Side-chain replacements in a nanobody against an MpsC domain protein

The target is the Na+-translocating membrane potential-generating system MpsC domain-containing protein from Thermoanaerobacteraceae, and the sequence used here may be just one domain of it. The binder is a nanobody (VHH) of 119 residues.

Target sequence: MKGMLESKINEEMIKITKEAIGRGAEAAKTRICEDMIIVRLSKSLTHEERQIISTAEGKRLVKELRQLLDEILKPKFTEMIMRLTGCQVVGIYRDINPEKGEYVYLFILDKNLEEDLKSR

Starting nanobody: QVQLVESGGGLVQAGGSLRLSCAASGSIFNIFYAGWYRQAPGKQRELVAAIMGRGSINYADSVKGRFTISRDNAKNTVYLQMNSLKPGDTAVYYCNLNAFEDDEFEEYWGQGTQVTVSS

The site combines helical and loop residues of the target. It includes a hydrophobic group made of M1, M4, L5, L84 and L117, the charged side chains of K8, R83 and D116, and the turn where a helix ends at T85 and a loop begins at G86. The starting nanobody meets it with all three CDRs and some framework. Numbering runs sequentially along each chain, with no antibody scheme.

All structures and outcomes here are computational, so every effect on binding is predicted, not measured in an experiment. Each mutant is built on the working design, meaning the best one so far, and compared with it. Replacements are always in the nanobody.

The first mutant is E104T, in CDR3, where the glutamate only grazes the target's M4. The calculation has no real preference between the two. Threonine grazes M4 in the same way, and elsewhere the nanobody's R45 ends up near the like-charged target R83. So marginal a position probably has little to gain or lose, and the working design keeps E104.

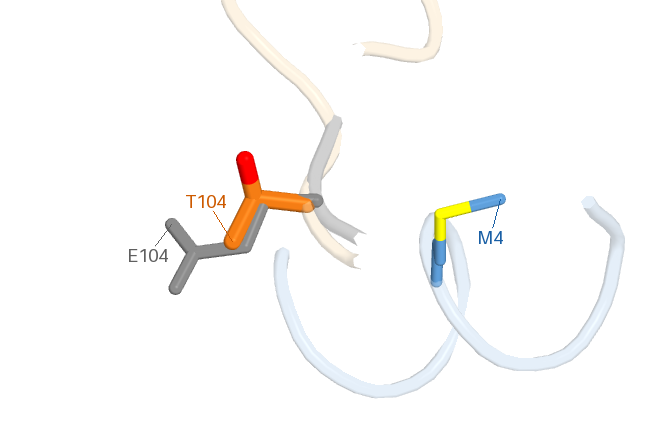
E104T beside target M4, with the old side chain in gray, the new one in orange and target residues in blue. The close-ups each come from a single predicted structure, whose polar contacts are dashed; the text goes by what most predictions agree on, which may be fewer bonds.

Y33E changes a CDR1 tyrosine that hydrogen bonds to the backbone of target R83 and lies against R83 and G86. This is expected to hurt badly, and the mutant cannot be placed on the target with any certainty. An acid near an arginine sounds attractive, but the tyrosine offers a broad ring and a hydrogen bond donor, and glutamate presumably substitutes for neither.

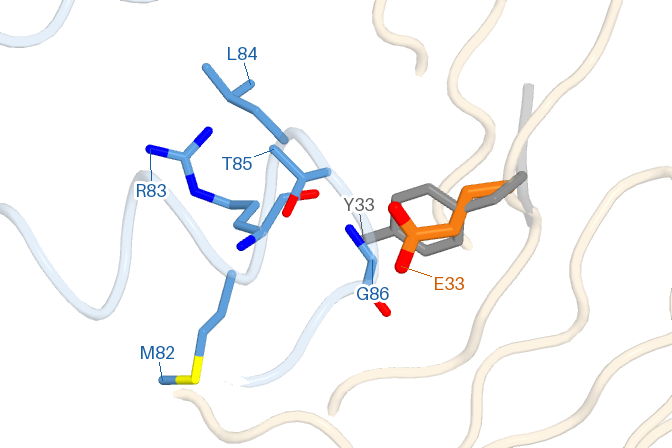
Y33E overlaid on the earlier design's pose, with target residues M82 through G86.

In CDR2, R54K replaces an arginine that forms a salt bridge with target D116 and both touches and hydrogen bonds to S119. The two designs come out about level in silico. Lysine hydrogen bonds to the backbone of target E115 and rests against D116, so the arginine's exact contacts seem dispensable when another flexible cation takes over. R54 stays.

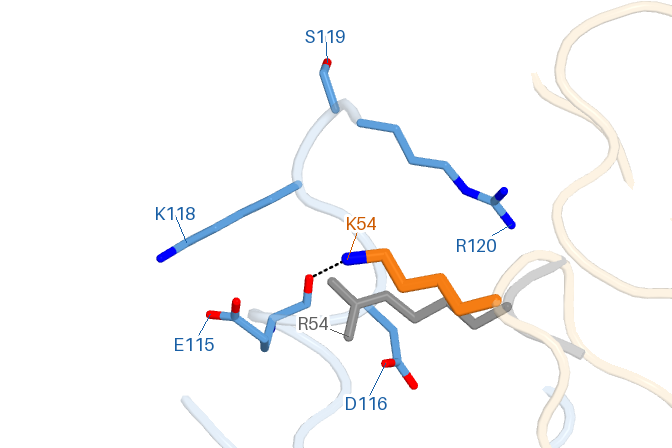
R54K with target E115, D116, K118, S119 and R120.

R54W puts tryptophan in place of that same arginine, the partner of target D116 and S119. The calculation strongly disfavors it and yields no reliable binding mode. Taken with the lysine result, this suggests that the position suits a flexible, positive side chain, although lost charge and added bulk cannot be told apart here.

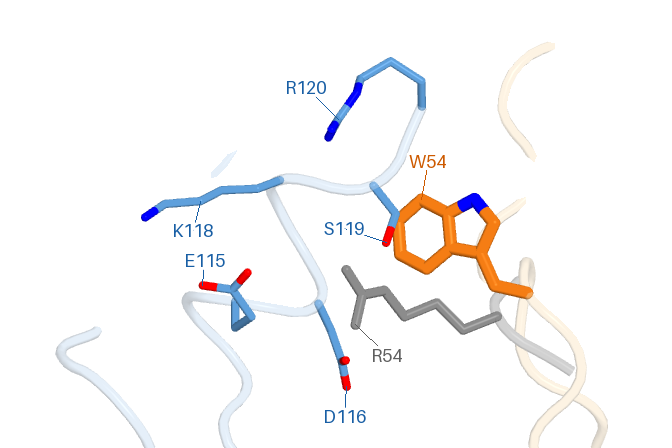
R54W overlaid on the earlier design's pose, near target E115, D116, S119 and R120.

Y33D returns to the tyrosine that covers target R83 and G86 and bonds to the R83 backbone. The mutant underperforms by a wide margin in silico, and its placement is uncertain. Aspartate likely has the same shortcomings as glutamate, with even less reach.

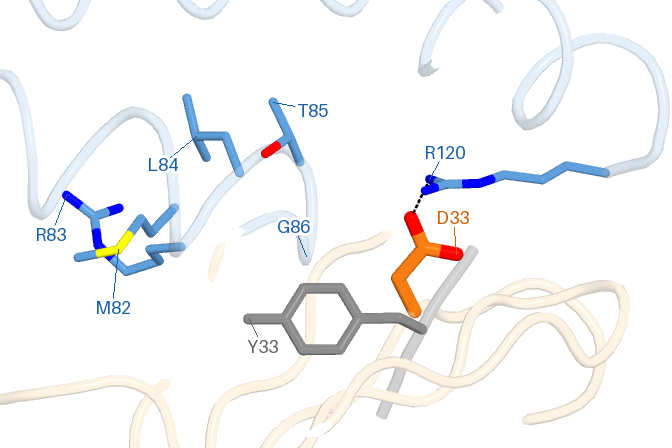
Y33D with target residues M82 through G86 and R120.

Next is E107W in CDR3. The glutamate forms salt bridges with target K8 and R83 and touches K8 and L84, though it also sits near the like-charged E12. A large loss of binding is predicted, with no dependable model of the complex. Pairing with the two cations probably matters much more than any repulsion from E12, and a bulky neutral ring cannot form those pairs.

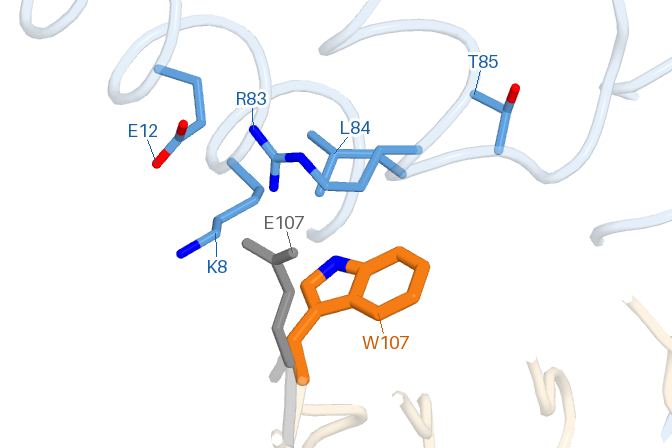
E107W overlaid on the earlier design's pose, with target K8, E12, R83, L84 and T85.

The following mutant combines F32R and N98D. In CDR1, F32 lies against target T85 and L117, while N98 in CDR3 hydrogen bonds to the backbone of target R83. The pair is disfavored by the calculation, and the binding mode is left unresolved. Arginine brings charge to a largely nonpolar contact, and aspartate lacks the donor group of asparagine. Either could be responsible.

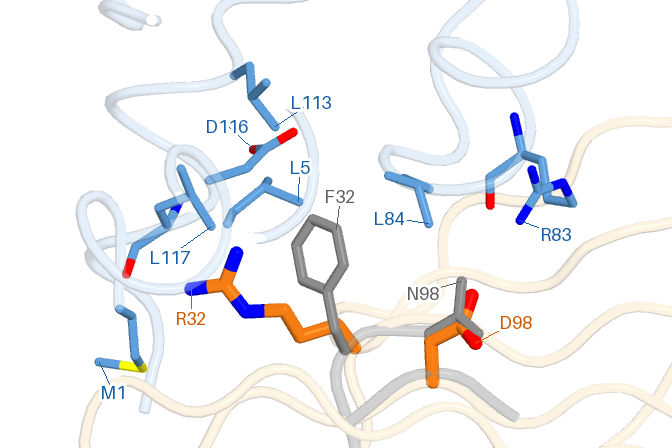
F32R and N98D overlaid on the earlier design's pose, with target residues including R83, L84 and L117.

N98W changes only that asparagine, with its hydrogen bond to the target's R83 backbone. It is expected to hurt a great deal, and again no trustworthy complex emerges. A compact amide can approach a backbone closely, whereas an indole may simply not fit. The working design is still the starting sequence.

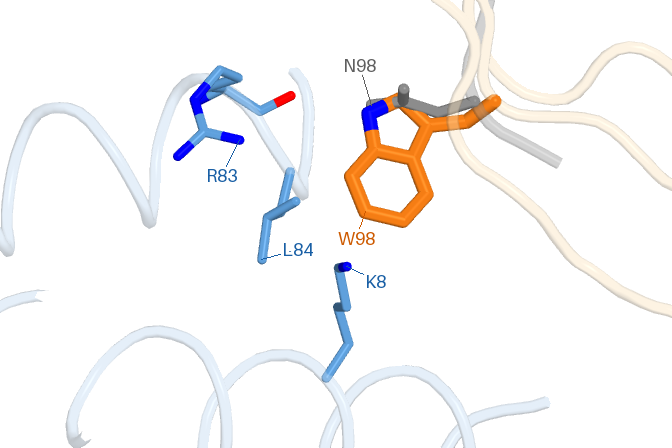
N98W overlaid on the earlier design's pose, with target K8, R83 and L84.

F100I alters a CDR3 phenylalanine that sits among the target's M1, M4, L5 and L117. This mutant outperforms the working design in silico and takes its place. The nanobody shifts on the target, leaving I100 against M1 and R120. Its F32 moves off target L117 and onto L84, G86 and R120, and its R54 lets go of S119. The smaller side chain may allow the nanobody to settle better over the end of the helix, though the contacts alone do not establish why the new arrangement is preferred.

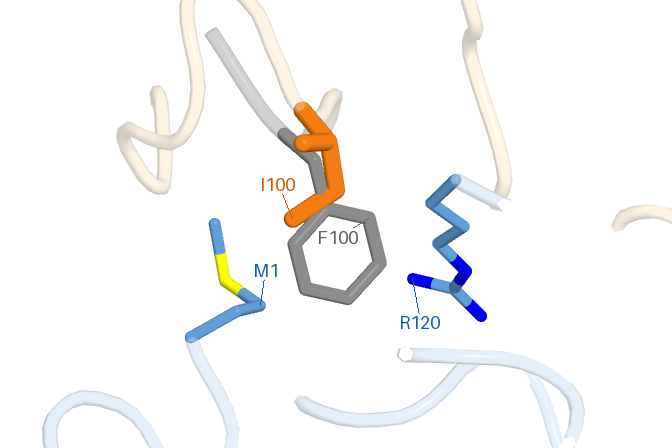
F100I with target M1 and R120, the old binder overlaid on the new pose.

G53R adds a long side chain in CDR2, where the glycine has only a glancing contact with target G86. The calculation comes down heavily against it. The nanobody shifts again, R53 lands on target M1, and F32 trades L84, G86 and R120 for M1, L5 and L117. With these neighbors, the arginine apparently cannot be accommodated without undoing the seating that came with I100, so the glycine is kept.

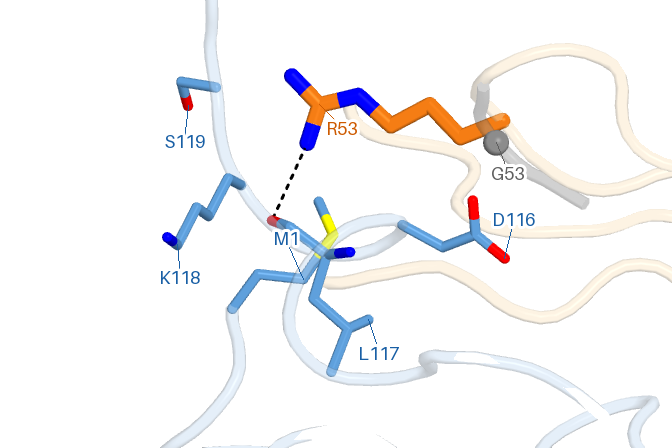
G53R with target M1 and D116 through S119, the old binder overlaid on the new pose.

Y33W and D103W come together. In the working design, Y33 now rests on target M82 and R83, and D103 in CDR3 just brushes M1, M4 and R120. The double mutant underperforms severely in silico and has no well-defined placement. Either tryptophan could crowd the interface, and this mutant alone cannot say which.

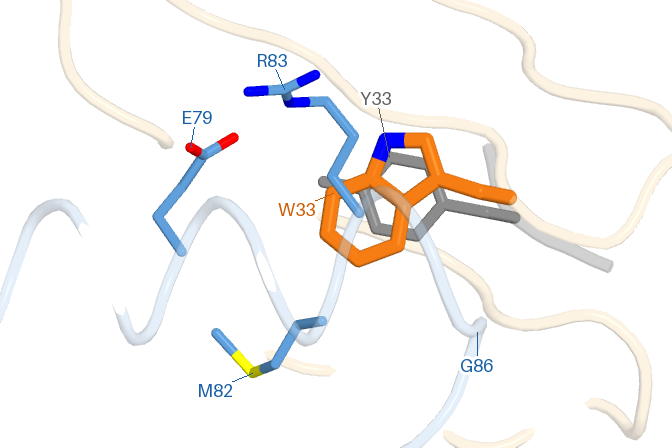
The Y33W replacement with target E79, M82, R83 and G86.

S56K replaces a CDR2 serine that touches target Q88 and hydrogen bonds to it. The replacement is expected to help, and it joins I100 in the working design. Lysine gives up Q88 and forms a salt bridge with target D110. The likely advantage is length combined with charge, which lets it pair with a loop acid that serine does not reach.

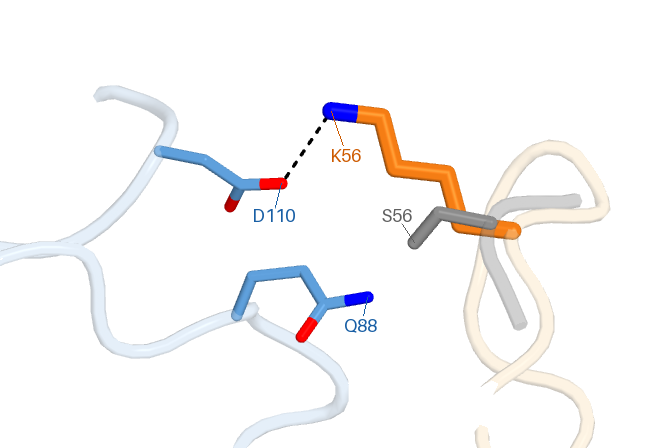
S56K with target Q88 and D110.

Also in CDR2, M52L is paired with G53R. The methionine lies across target M82, G86, C87 and Q88, and the glycine still only skims G86. The calculation favors this combination, and both replacements are carried forward. L52 keeps M82, G86 and Q88. R53 hydrogen bonds to the target's T85 backbone, makes a backbone-to-backbone hydrogen bond with G86 and lies against G86 and K111, despite the like-charged R120 nearby. The nanobody's R54 also gains contact with K111, while its Q44 loses a bond to the backbone of target E19.

G53R was strongly disfavored before, so its effect evidently depends on context. Both L52 and K56 are new since then, and either might help the loop present the arginine to the target's backbone. M52L is not tested alone, so neither replacement in the pair can claim the gain.

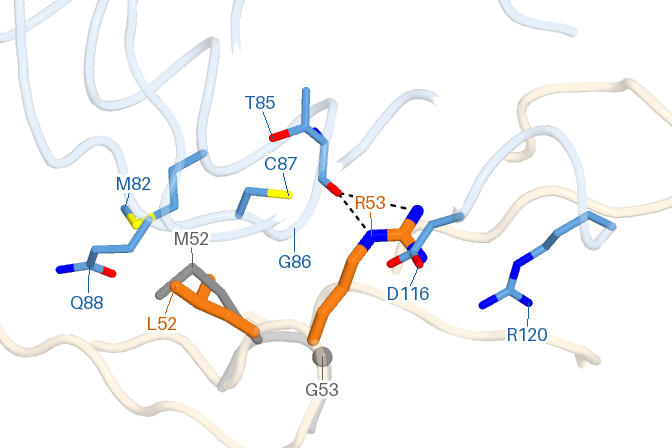
M52L and G53R with target residues including M82, T85, G86, Q88 and R120.

F32N replaces the ring that now covers target L84, T85 and G86. Predicted binding falls sharply. N32 hydrogen bonds to target R120 instead, and the nanobody's R53 leaves the T85 backbone and K111 for R120 and a salt bridge with D116. Its F105 also loses target L5. The new polar contacts apparently do not make up for uncovering the end of the helix.

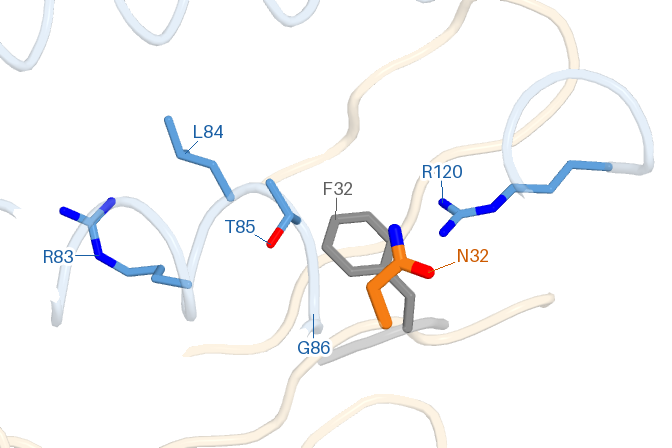
F32N with target R83 through G86 and R120.

Another mutant combines F32W, at the phenylalanine over target L84, T85 and G86, with Y33Q, at the tyrosine on M82 and R83. It is strongly disfavored by the calculation. W32 hydrogen bonds to the backbone of target L84 and T85 and touches T85, L117 and R120, while Q33 lies on R83 and G86. The nanobody's R53 again swaps the T85 backbone for D116, its L52 loses M82, and its L47 loses E79. The new bonds seem to come at the expense of the surrounding fit, but the blame cannot be divided between the replacements.

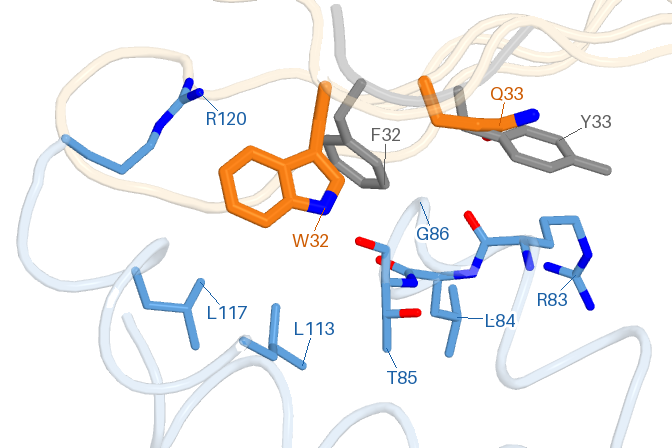
F32W and Y33Q with target R83 through G86, L113, L117 and R120.

Y33M puts a flexible, nonpolar side chain where the tyrosine meets target M82 and R83. This is expected to hurt substantially. The nanobody shifts, M33 touches only target G86, and F32 slides from L84, T85 and G86 to M1 and L117. Hydrophobicity alone does not seem to be enough here, and the tyrosine may help hold its neighbor in place.

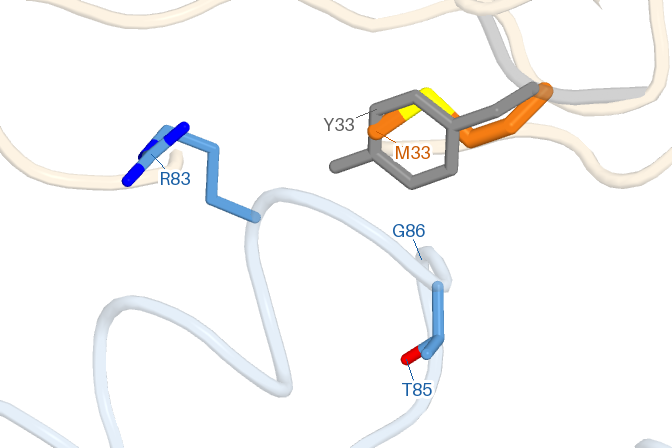
Y33M with target R83, T85 and G86, the old binder overlaid on the new pose.

L52P is tried with F105Y. The leucine contacts target M82, G86 and Q88, and the CDR3 phenylalanine sits against M4, L5, K8 and L84. In silico, the mutant underperforms by a large margin. P52 keeps only G86, its neighbor R53 loses its bonds to the target's T85 and G86 backbone, and Y105 keeps K8 and L84 but not M4 or L5. Proline may distort CDR2, and the added hydroxyl may be unwelcome in a hydrophobic patch, but their effects are not separated.

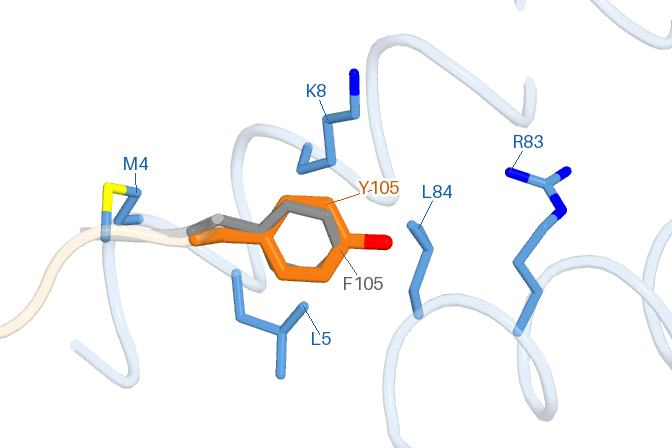
The F105Y replacement with target M4, L5, K8, R83 and L84.

Y33W on its own enlarges the ring that rests on target M82 and R83. The calculation disfavors it heavily and cannot settle on a credible complex. Being aromatic is therefore not sufficient either. Since smaller, acidic and larger side chains all fare badly, the position probably needs the particular shape of tyrosine, and perhaps its hydroxyl.

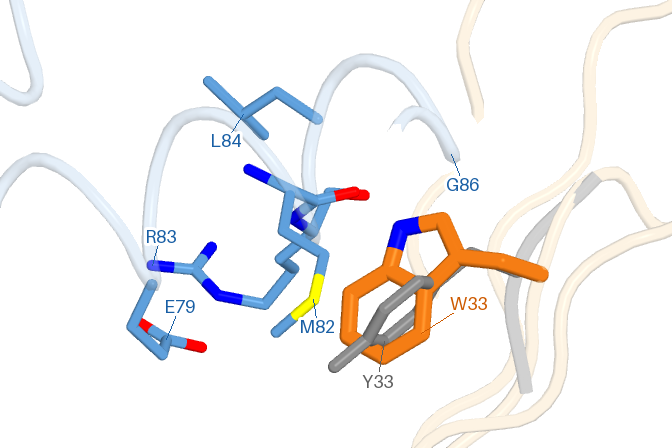
Y33W overlaid on the earlier design's pose, with target E79, M82, R83, L84 and G86.

The best design overall carries M52L, G53R, S56K and F100I. It outperforms the starting nanobody by a wide margin in silico, and its interface is modelled with confidence, though whether it really binds is unknown.

Final nanobody: QVQLVESGGGLVQAGGSLRLSCAASGSIFNIFYAGWYRQAPGKQRELVAAILRRGKINYADSVKGRFTISRDNAKNTVYLQMNSLKPGDTAVYYCNLNAIEDDEFEEYWGQGTQVTVSS

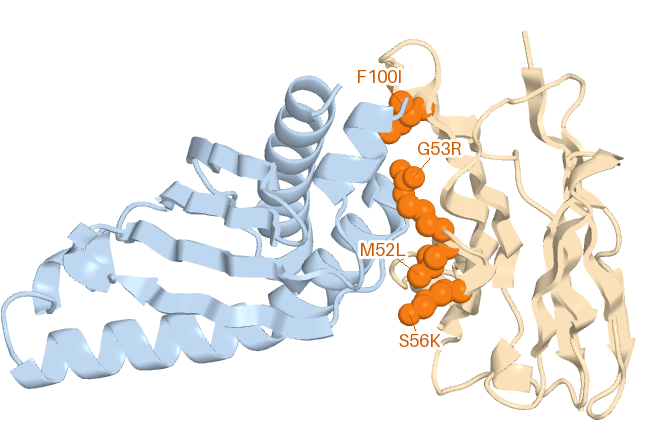
The whole final complex, with the target in pale blue, the nanobody in pale orange and the side chains that differ from the start as orange spheres.

What the predictions favor on this target is a close fit around M82 through G86. On the nanobody, that means phenylalanine at 32 over the end of the helix, tyrosine at 33 against M82 and R83, and a compact amide at 98 bonded to the R83 backbone. Leucine at 52 and arginine at 53 extend the fit along the target's loop, with the arginine favored only in the company of L52 and K56. Near the target's N terminus, isoleucine is preferred to phenylalanine at 100, while F105 covers M4, L5 and L84. The nanobody's framework adds Y37 and L47 against target E79, Q44 at K76 and W109 at R83, although none of these is varied.

Around that core, the predictions favor complementary charges: glutamate at 107 for target K8 and R83, lysine at 56 for D110, and a flexible cation at 54 near D116. They argue against tryptophan at 33, 54, 98 or 107, acids or methionine at 33, and a small polar residue at 32. They also caution against trading the fit at the end of the helix for a new hydrogen bond or salt bridge, since several strongly disfavored mutants gain exactly such contacts.